A binder for the bacterial tRNA threonylcarbamoyladenosine biosynthesis protein TsaE faces a mixed chemical problem. The site sets exposed aromatic and aliphatic side chains beside acidic residues and loop backbone, so the binder must cover greasy surface without stranding polar groups.

Target sequence: MTEWIYQLANDQATESLGRAVALACQGQGIFYLQGQLGAGKTTFARGFIQALGHQGRVKSPTYTLVEPYLLAQSSVYHFDLYRLNDPEELDFLGIRDYLAYPPFVFLIEWPEKGGLYLPRADICLQLSYHEMTARRCTLMANSDQGQKIMQCFLSEYDNVNLI

Starting binder, an 86-residue minibinder: QNEEEISEEQLERLFSIQYKLLLLLRDPSGLTKEAVDALEKAFNDVESNDNDNGDDAVARRRRRAKPIAYKNIRKLIKKLRKKLSQ

This is the structural model for those sequences.
């Protein structure tokens, strides 16, 4: 199985999913965060980044397109490509150079803006609205590393929200 | 102010400079020699004050990440100066 669907009742559930995926990835992975504005991409990223040891606010990197979180376990690069003008701008942000120095995590919001200039994801998340306050998250493993992350995640995560 | 807090501020400055240079590349209506010179001076000030010297994993990650940011900023400056010479 390469696809898992979760029902998320509120923002706290979305953050908890981010925490669980972060703990499962052990500081290594490339994650595409897809979904409409307000669907929970940044909420997921906040839970993820805080689970890896960041103590502070997490907001979408509106002004820099990328925000680094250089943590004890890993280097986390949070991208928000919503305002990316041209995919080749990613070359000037150094995305490919950071790939040379594991361990790393890439959390990429709006990855469709980056086209061929993005590294392939290990895991894709699709967040969507479900009713007014709930969200639905589809997790898809897209690589051997993504499958390993999901195996660890499924062994630890309480699947009460799985549908 | 401690060394970690100063290093975090320096990294934030680097990424801010990077974004401002990218904005000039997107919309060259504000592209002047003076604008590029000012951003290059700000970059040189940050680079000349680089003082990451800890043994912990966070310090090592900063020492790895900063040279990458330096290289990318230099690429942007070079590209912008080439546009100015057209």
């Amino acid at each position: 199985m390469t696809e898992w669907i979760y029902q998320l009742a509120n923002d706290q559930a979305t953050e908890s999913l981010g925490r669980a995926v972060a703990l499962a990835c052990q500081g290594q992975g490339i994650f595409y965060l897809q979904g409409q504005l307000g669907a929970g991409k940044t909420t997921f990223a906040r839970g993820f980044i805080q689970a890896l040891g960041h103590q502070g606010r997490v907001k979408s990197p509106t002004y820099t397109l990328v925000e680094p979180y250089l943590l004890a376990q890993s280097s986390v690069y949070h991208f928000d490509l919503y305002r990316l003008n041209d995919p080749e701008e990613l070359d000037f942000l150094g995305i490919r150079d950071y790939l040379a120095y594991p361990p790393f995590v890439f959390l990429i919001e709006w990855p469709e803006k980056g086209g061929l200039y993005l590294p392939r994801a290990d895991i894709c998340l699709q967040l969507s609205y479900h009713e007014m306050t709930a969200r639905r998250c589809t997790l898809m493993a897209n690589s051997d590393q993504g499958q390993k992350i999901m195996q660890c995640f499924l062994s630890e995560y309480d699947n009460v929200n799985l549908i | 102010q401690n060394e970690e807090e100063i290093s975090e501020e320096q990294l934030e400055r680097l990424f801010s400079i990077q974004y401002k240079l990218l904005l000039l590349l997107r919309d060259p209506s504000g592209l002047t020699k003076e604008a590029v010179d000012a951003l290059e001076k700000a970059f040189n000030d940050v680079e000349s004050n680089d003082n990451d010297n800890g043994d912990d994993a966070v310090a090592r990650r900063r020492r790895r990440a900063k040279p990458i940011a330096y290289k990318n900023i230099r690429k942007l400056i070079k590209k912008l100066r080439k546009k100015l010479s057209q």

The binder meets the target through its first and third helices. Each mutant is compared with the template, the best design so far. All structures and binding effects are predicted from computer models, not measured.

## Mutant 1

Would R26Q/V58D/R64I hurt the binder's grip on the target?

Prediction: Yes, it would weaken binding. The binder's Arg26 forms a salt bridge with target Glu89 and a hydrogen bond to the backbone of Arg83; glutamine keeps only a neutral hydrogen bond to Glu89 and some packing. Asp58 only grazes target Leu71 and Ala72, where valine fits closely, while Ile64 preserves contact with target Tyr101. The lost charge pair and nonpolar contact are both plausible costs.

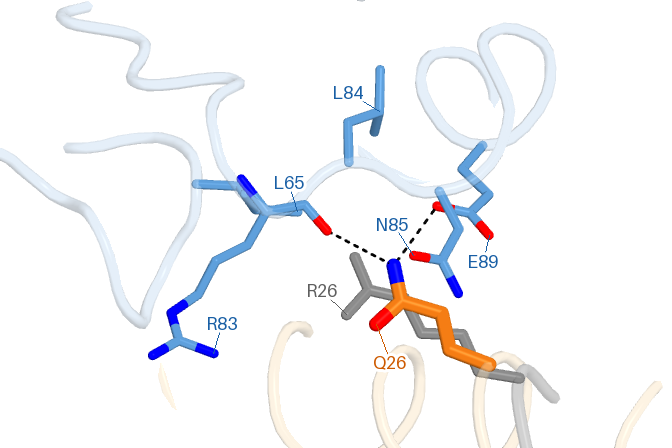
R26Q near target Arg83, Asn85 and Glu89, with the old side chain gray, the new one orange and target residues blue. Each close-up shows one of several predicted models, with close polar atoms joined by dashes; the discussion ignores those that don't recur across predictions.

## Mutant 2

Does F15L/R61F/K79M damage binding?

Prediction: It does, severely, and no reliable bound arrangement emerges. In the template, Phe15 lies on target Val66 and Pro68, and Lys79 skims target Phe92. The binder's Arg61 hydrogen-bonds to the backbone of target Leu71, Ala72 and Gln73. Phenylalanine cannot supply those bonds, which makes R61F a suspect.

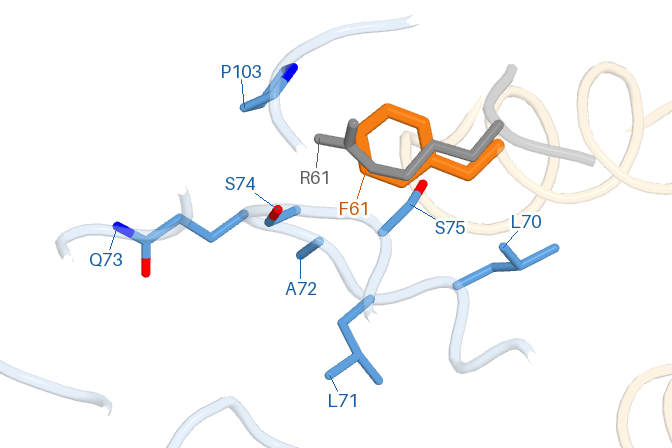
R61F beside the target segment from Leu70 to Ser75.

## Mutant 3

Does R62K/I68K/K79N retain less affinity than the template?

Prediction: Yes, far less, with no trustworthy placement on the target. The template's Arg62 rests on target Leu70, and its Ile68 sits against Asp97, Tyr98 and Tyr101. Lysine at 68 may bring charge where the rings prefer hydrocarbon, though the other replacements could contribute.

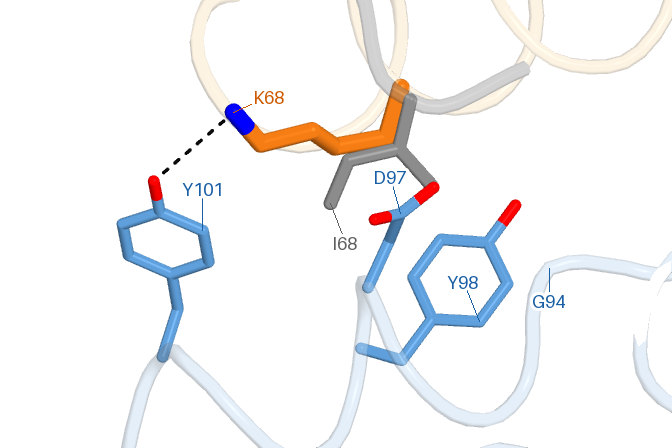
I68K with target Asp97, Tyr98 and Tyr101.

## Mutant 4

Would I68R/K75V be a stronger or a weaker candidate?

Prediction: Weaker, it seems. Arg68 keeps only target Tyr101 of isoleucine's three partners, and the short Val75 loses lysine's contact with target Phe92. The binder's Arg64 and Asn72 also slip off Tyr101 and Phe92, respectively, suggesting a looser third helix.

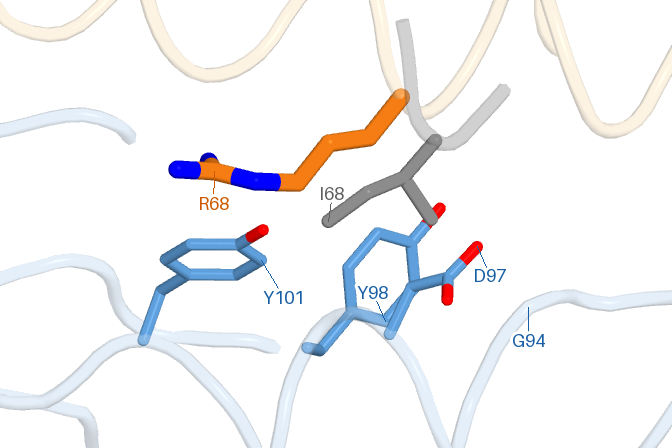
I68R with target Asp97, Tyr98 and Tyr101.

## Mutant 5

Would A57D/I68R/N72L hurt the binder's grip?

Prediction: Yes, badly, and the modelled complex is too uncertain to read. The template's Ala57 touches target Ala72, and its Asn72 touches target Phe92. This is another setback with a positive charge replacing Ile68, consistent with a nonpolar preference there, although that change is never tested alone.

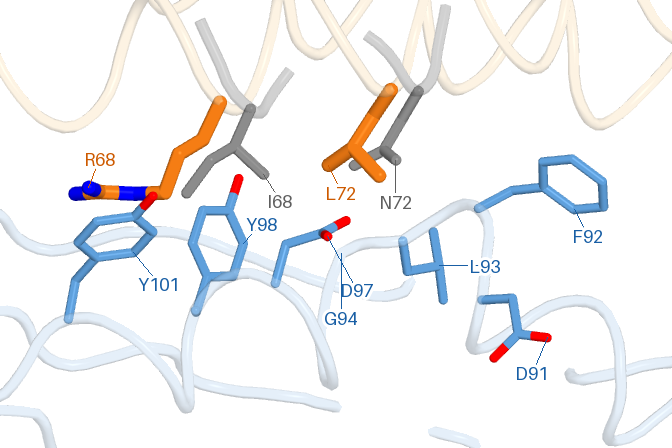
N72L and I68R near target Phe92, Asp97, Tyr98 and Tyr101.

## Mutant 6

Does F15L/L25R damage binding?

Prediction: It doesn't; binding improves. Arg25 keeps leucine's contact with target Phe92 and adds salt bridges to Asp86 and Glu88. Arginine seems suited to this border, offering hydrocarbon to the ring and charge to the acids. Leu15 holds target Pro68 but releases Val66. Elsewhere, the binder's Asn72 gains a hydrogen bond to target Asp97, while its Leu11 and Tyr19 each lose a contact. This mutant becomes the template.

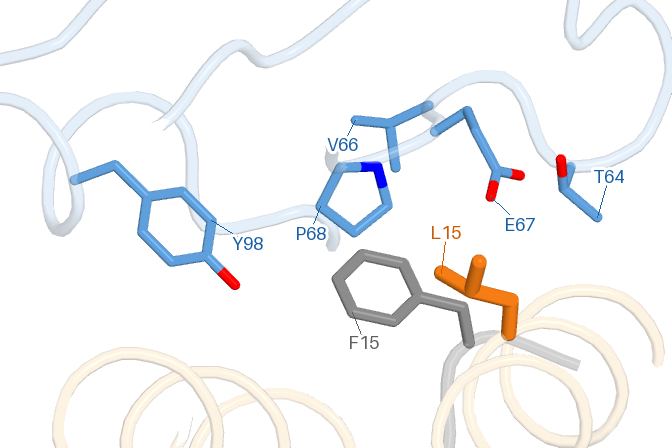
F15L near target Val66 and Pro68.

## Mutant 7

Does K75P/L76Y retain less affinity than the template?

Prediction: Yes, much less. Both original residues touch target Phe92; Tyr76 still does, but Pro75 does not. Proline lacks the backbone NH that a helix needs and may distort this one. The binder also loses the Arg25 bridge to target Asp86 and the Asn72 hydrogen bond to Asp97, although Asn72 picks up the backbone of Phe92.

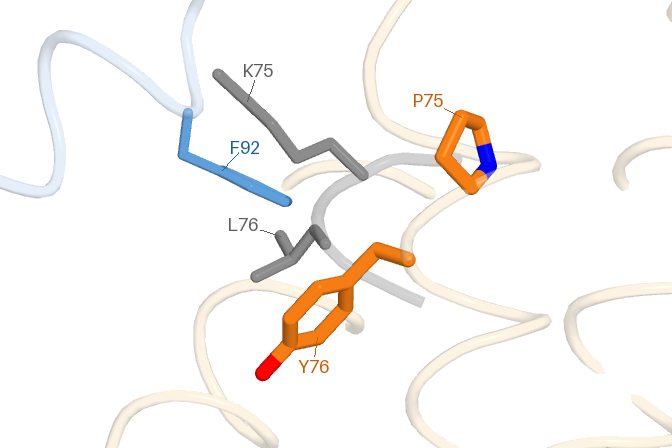
L76Y and K75P beside target Phe92.

## Mutant 8

Would Y19A/R61K/A65V be a stronger or a weaker candidate?

Prediction: Neither; it seems about equivalent. Ala19 touches target Tyr63 and Thr64 as tyrosine does, and Val65 adds target Tyr98 to alanine's contact with Leu70. Lys61 bonds to the backbone of target Leu71 and Ala72 but misses Gln73. Gains and losses may cancel, and the template stays.

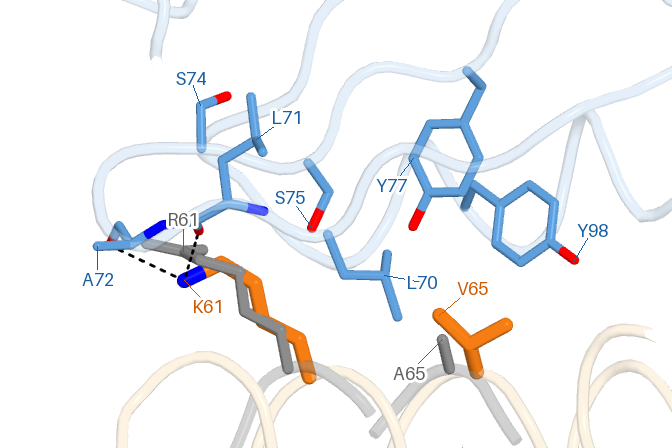
R61K and A65V near target Leu70, Leu71, Ala72 and Tyr98.

## Mutant 9

Would L15F/K71L/L76F hurt the binder's grip?

Prediction: Yes, greatly. Phe15 regains target Val66, and Phe76 touches target Phe92 as leucine does. Position 71 of the binder, however, loses its salt bridge to target Asp97. The binder's Lys75 takes over that pairing, but its Leu22, Arg64 and Asn72 lose aromatic contacts. Rescuing the charge pair apparently does not offset the wider disturbance.

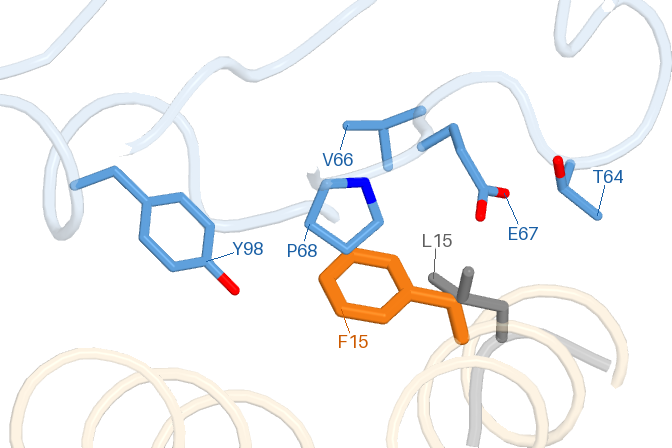
L15F near target Val66 and Pro68.

## Mutant 10

Does Y19A/L23Q/A65V damage binding?

Prediction: It doesn't; binding improves. Val65 extends alanine's contact with target Leu70 to Tyr77 and Tyr98, probably filling a nonpolar recess. Ala19 retains target Tyr63 and Thr64, and position 23 makes no lasting contact before or after. The binder's Leu22 also gains target Leu93, while its Arg26 loses the backbone bond to Arg83.

Mutant 8 shares two of these replacements, so keeping Arg61, adding Gln23, or both must account for the difference. All three replacements enter the template.

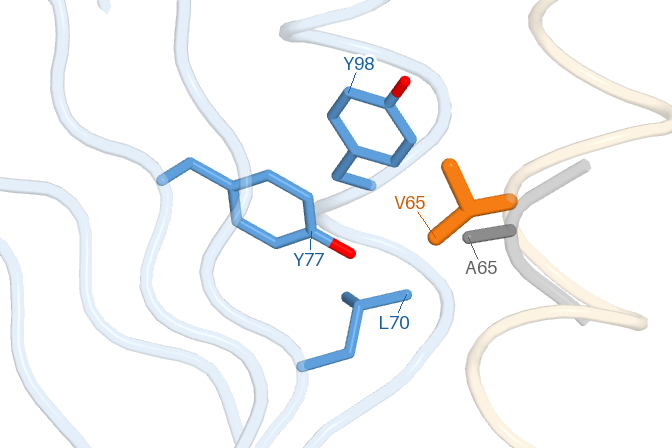
A65V among target Leu70, Tyr77 and Tyr98.

## Mutant 11

Does R61P/K75L retain less affinity than the template?

Prediction: Yes, far less. Leu75 preserves contact with target Phe92, but Pro61 gives up all of arginine's backbone bonds and packing. The binder's Ala57 and Val58 also leave the target, as though this end of the helix has lost its anchor.

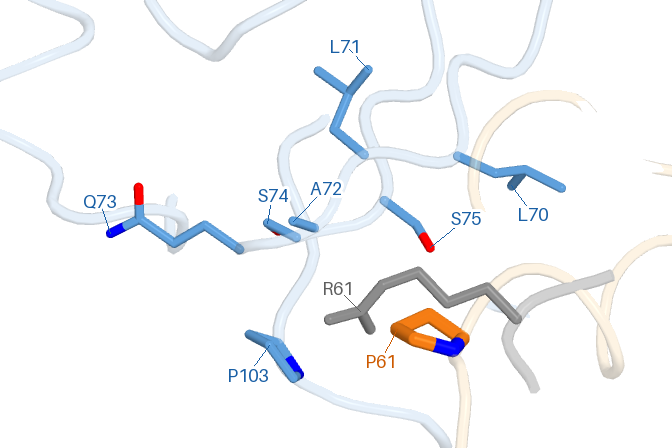
R61P beside the target segment from Leu70 to Ser75.

## Mutant 12

Would V58M/R61Y be a stronger or a weaker candidate?

Prediction: Much weaker, it seems. Met58 loses valine's contacts with target Leu70 and Leu71, and Tyr61 merely brushes Leu70. Despite its hydroxyl, the rigid ring reproduces none of arginine's bonds to the target loop. Larger nonpolar surfaces here yield less contact.

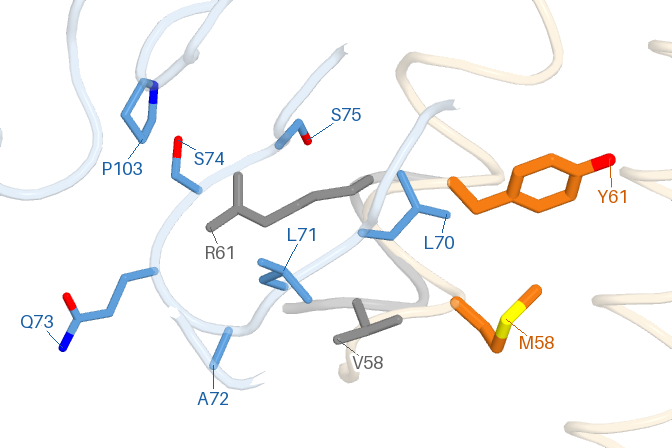
R61Y and V58M near target Leu70, Leu71 and Ala72.

## Mutant 13

Would R26K/N72Y/L76F hurt the binder's grip?

Prediction: Yes, sharply. Lys26 trades arginine's salt bridge with target Glu89 for a bond to the backbone of Arg83, though the binder's Arg25 picks up Glu89. Tyr72 keeps asparagine's links to target Phe92 and Asp97 and adds Gly94, while Phe76 stays on Phe92. These contacts do not explain so large a drop.

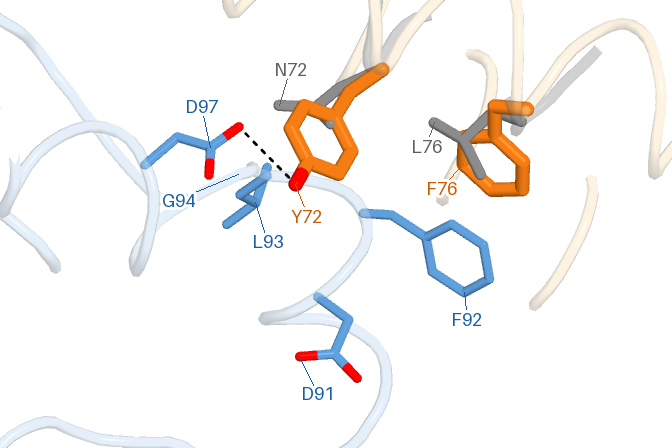
N72Y and L76F near target Phe92, Gly94 and Asp97.

## Mutant 14

Does Q18L/R61K/N72R damage binding?

Prediction: It does, heavily, and the binder finds no convincing position. The template's Gln18 touches target Leu93, its Arg61 holds the target loop, and its Asn72 bonds to target Asp97. Since mutant 8 tolerates Lys61, that replacement is an unlikely sole cause; the much longer Arg72 may fit poorly.

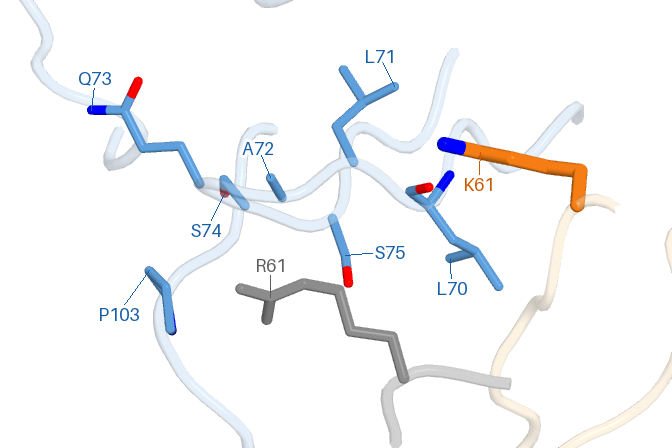
R61K, overlaid on the template's bound position, beside target Leu70 to Ser75.

## Mutant 15

Does R26K/R62F/V65R retain less affinity than the template?

Prediction: Yes, far less, and its binding geometry is unresolved. The replacements remove the arginines that meet target Glu89 and Leu70, and put a long, charged side chain where valine nestles among target Leu70, Tyr77 and Tyr98. Crowding that recess is a plausible but unproven cause.

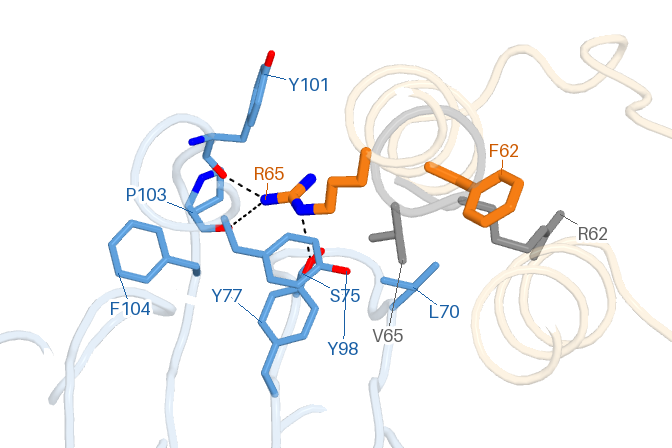
V65R and R62F near target Leu70, Tyr77 and Tyr98.

## Mutant 16

Would L15F/Q18M/R61L be a stronger or a weaker candidate?

Prediction: Far weaker, it seems, with no dependable complex to inspect. Binder positions 15 and 18 face target Pro68 and Leu93, which should be chemically compatible with the new residues. Leu61, however, has no side-chain donor for the target loop, echoing the other setbacks that remove this positive charge.

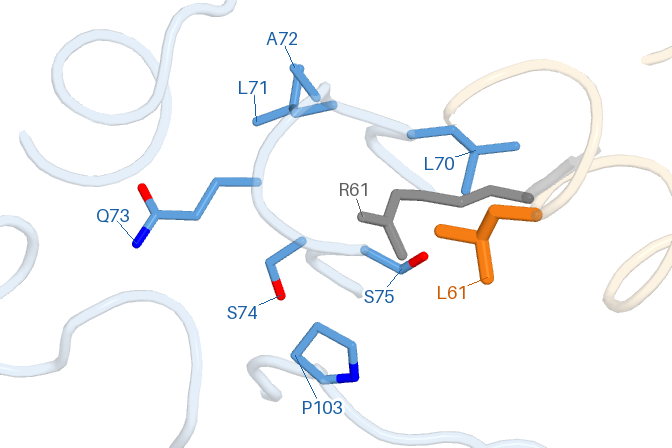
R61L, overlaid on the template's bound position, beside target Leu70 to Ser75.

## Mutant 17

Would E12Q/Q18L/K20D hurt the binder's grip?

Prediction: No, it would improve it. The template's Glu12 has no stable partner, whereas neutral Gln12 hydrogen-bonds to target Glu67, which a like charge would repel. Leu18 adds target Phe92 to glutamine's contact with Leu93, matching a greasy patch. Asp20 hydrogen-bonds to target Tyr63, which lysine scarcely reaches. Any of the three may contribute, and all are kept.

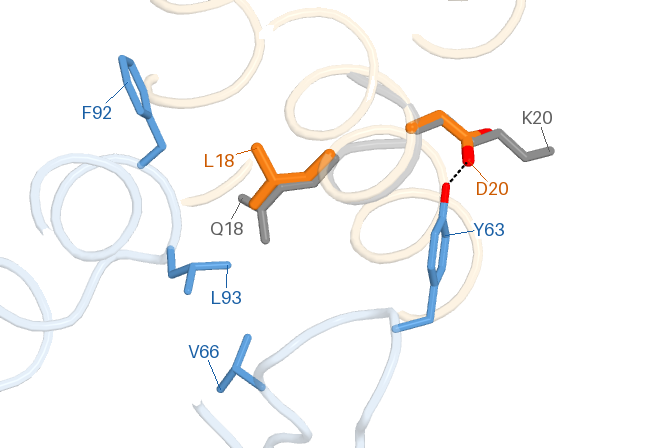
Q18L and K20D near target Tyr63, Phe92 and Leu93.

## What the target wants

The best design is mutant 17, carrying E12Q/F15L/Q18L/Y19A/K20D/L23Q/L25R/A65V. It is predicted to bind far better than the starting design, with a confidently modelled interface.

Final sequence: QNEEEISEEQLQRLLSILADLLQLRRDPSGLTKEAVDALEKAFNDVESNDNDNGDDAVARRRRRVKPIAYKNIRKLIKKLRKKLSQ

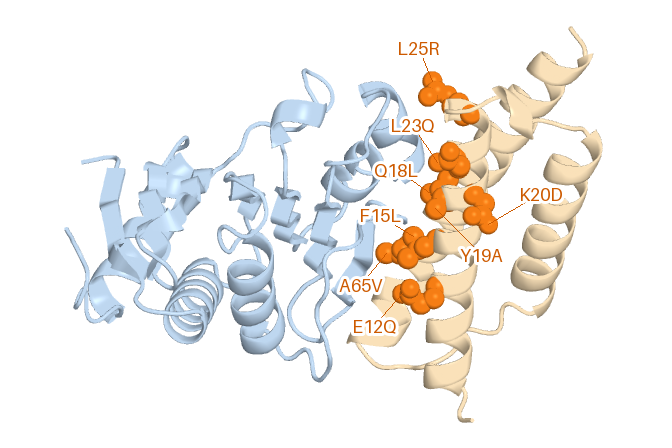
The final complex, with the target pale blue, the binder pale orange and side chains that differ from the start shown as orange spheres.

Because replacements come in groups, each positional preference is an inference. On the binder's first helix, the predictions favor leucines at 18 and 22 against target Phe92 and Leu93, with arginines at 25 and 26 for Asp86, Glu88 and Glu89. Gln12 and Asp20 supply hydrogen bonds to target Glu67 and Tyr63, while Leu15 and Ala19 suffice without aromatic rings.

On the third helix, they favor a long, positive hydrogen-bond donor at 61, preferably arginine, for the target backbone from Leu71 to Gln73. Branched nonpolar residues at 58, 65 and 68 cover target Leu70 and the nearby tyrosines. Lys71 and Asn72 meet target Asp97, and Lys75 and Leu76 help surround Phe92.

The predictions disfavor designs with proline in this helix, a ring or nonpolar residue at 61, positive charge at 65 or 68, or bulkier residues at 72 and 76. Overall, they favor compact hydrocarbon on the target's greasy patches and flexible polar side chains at their edges.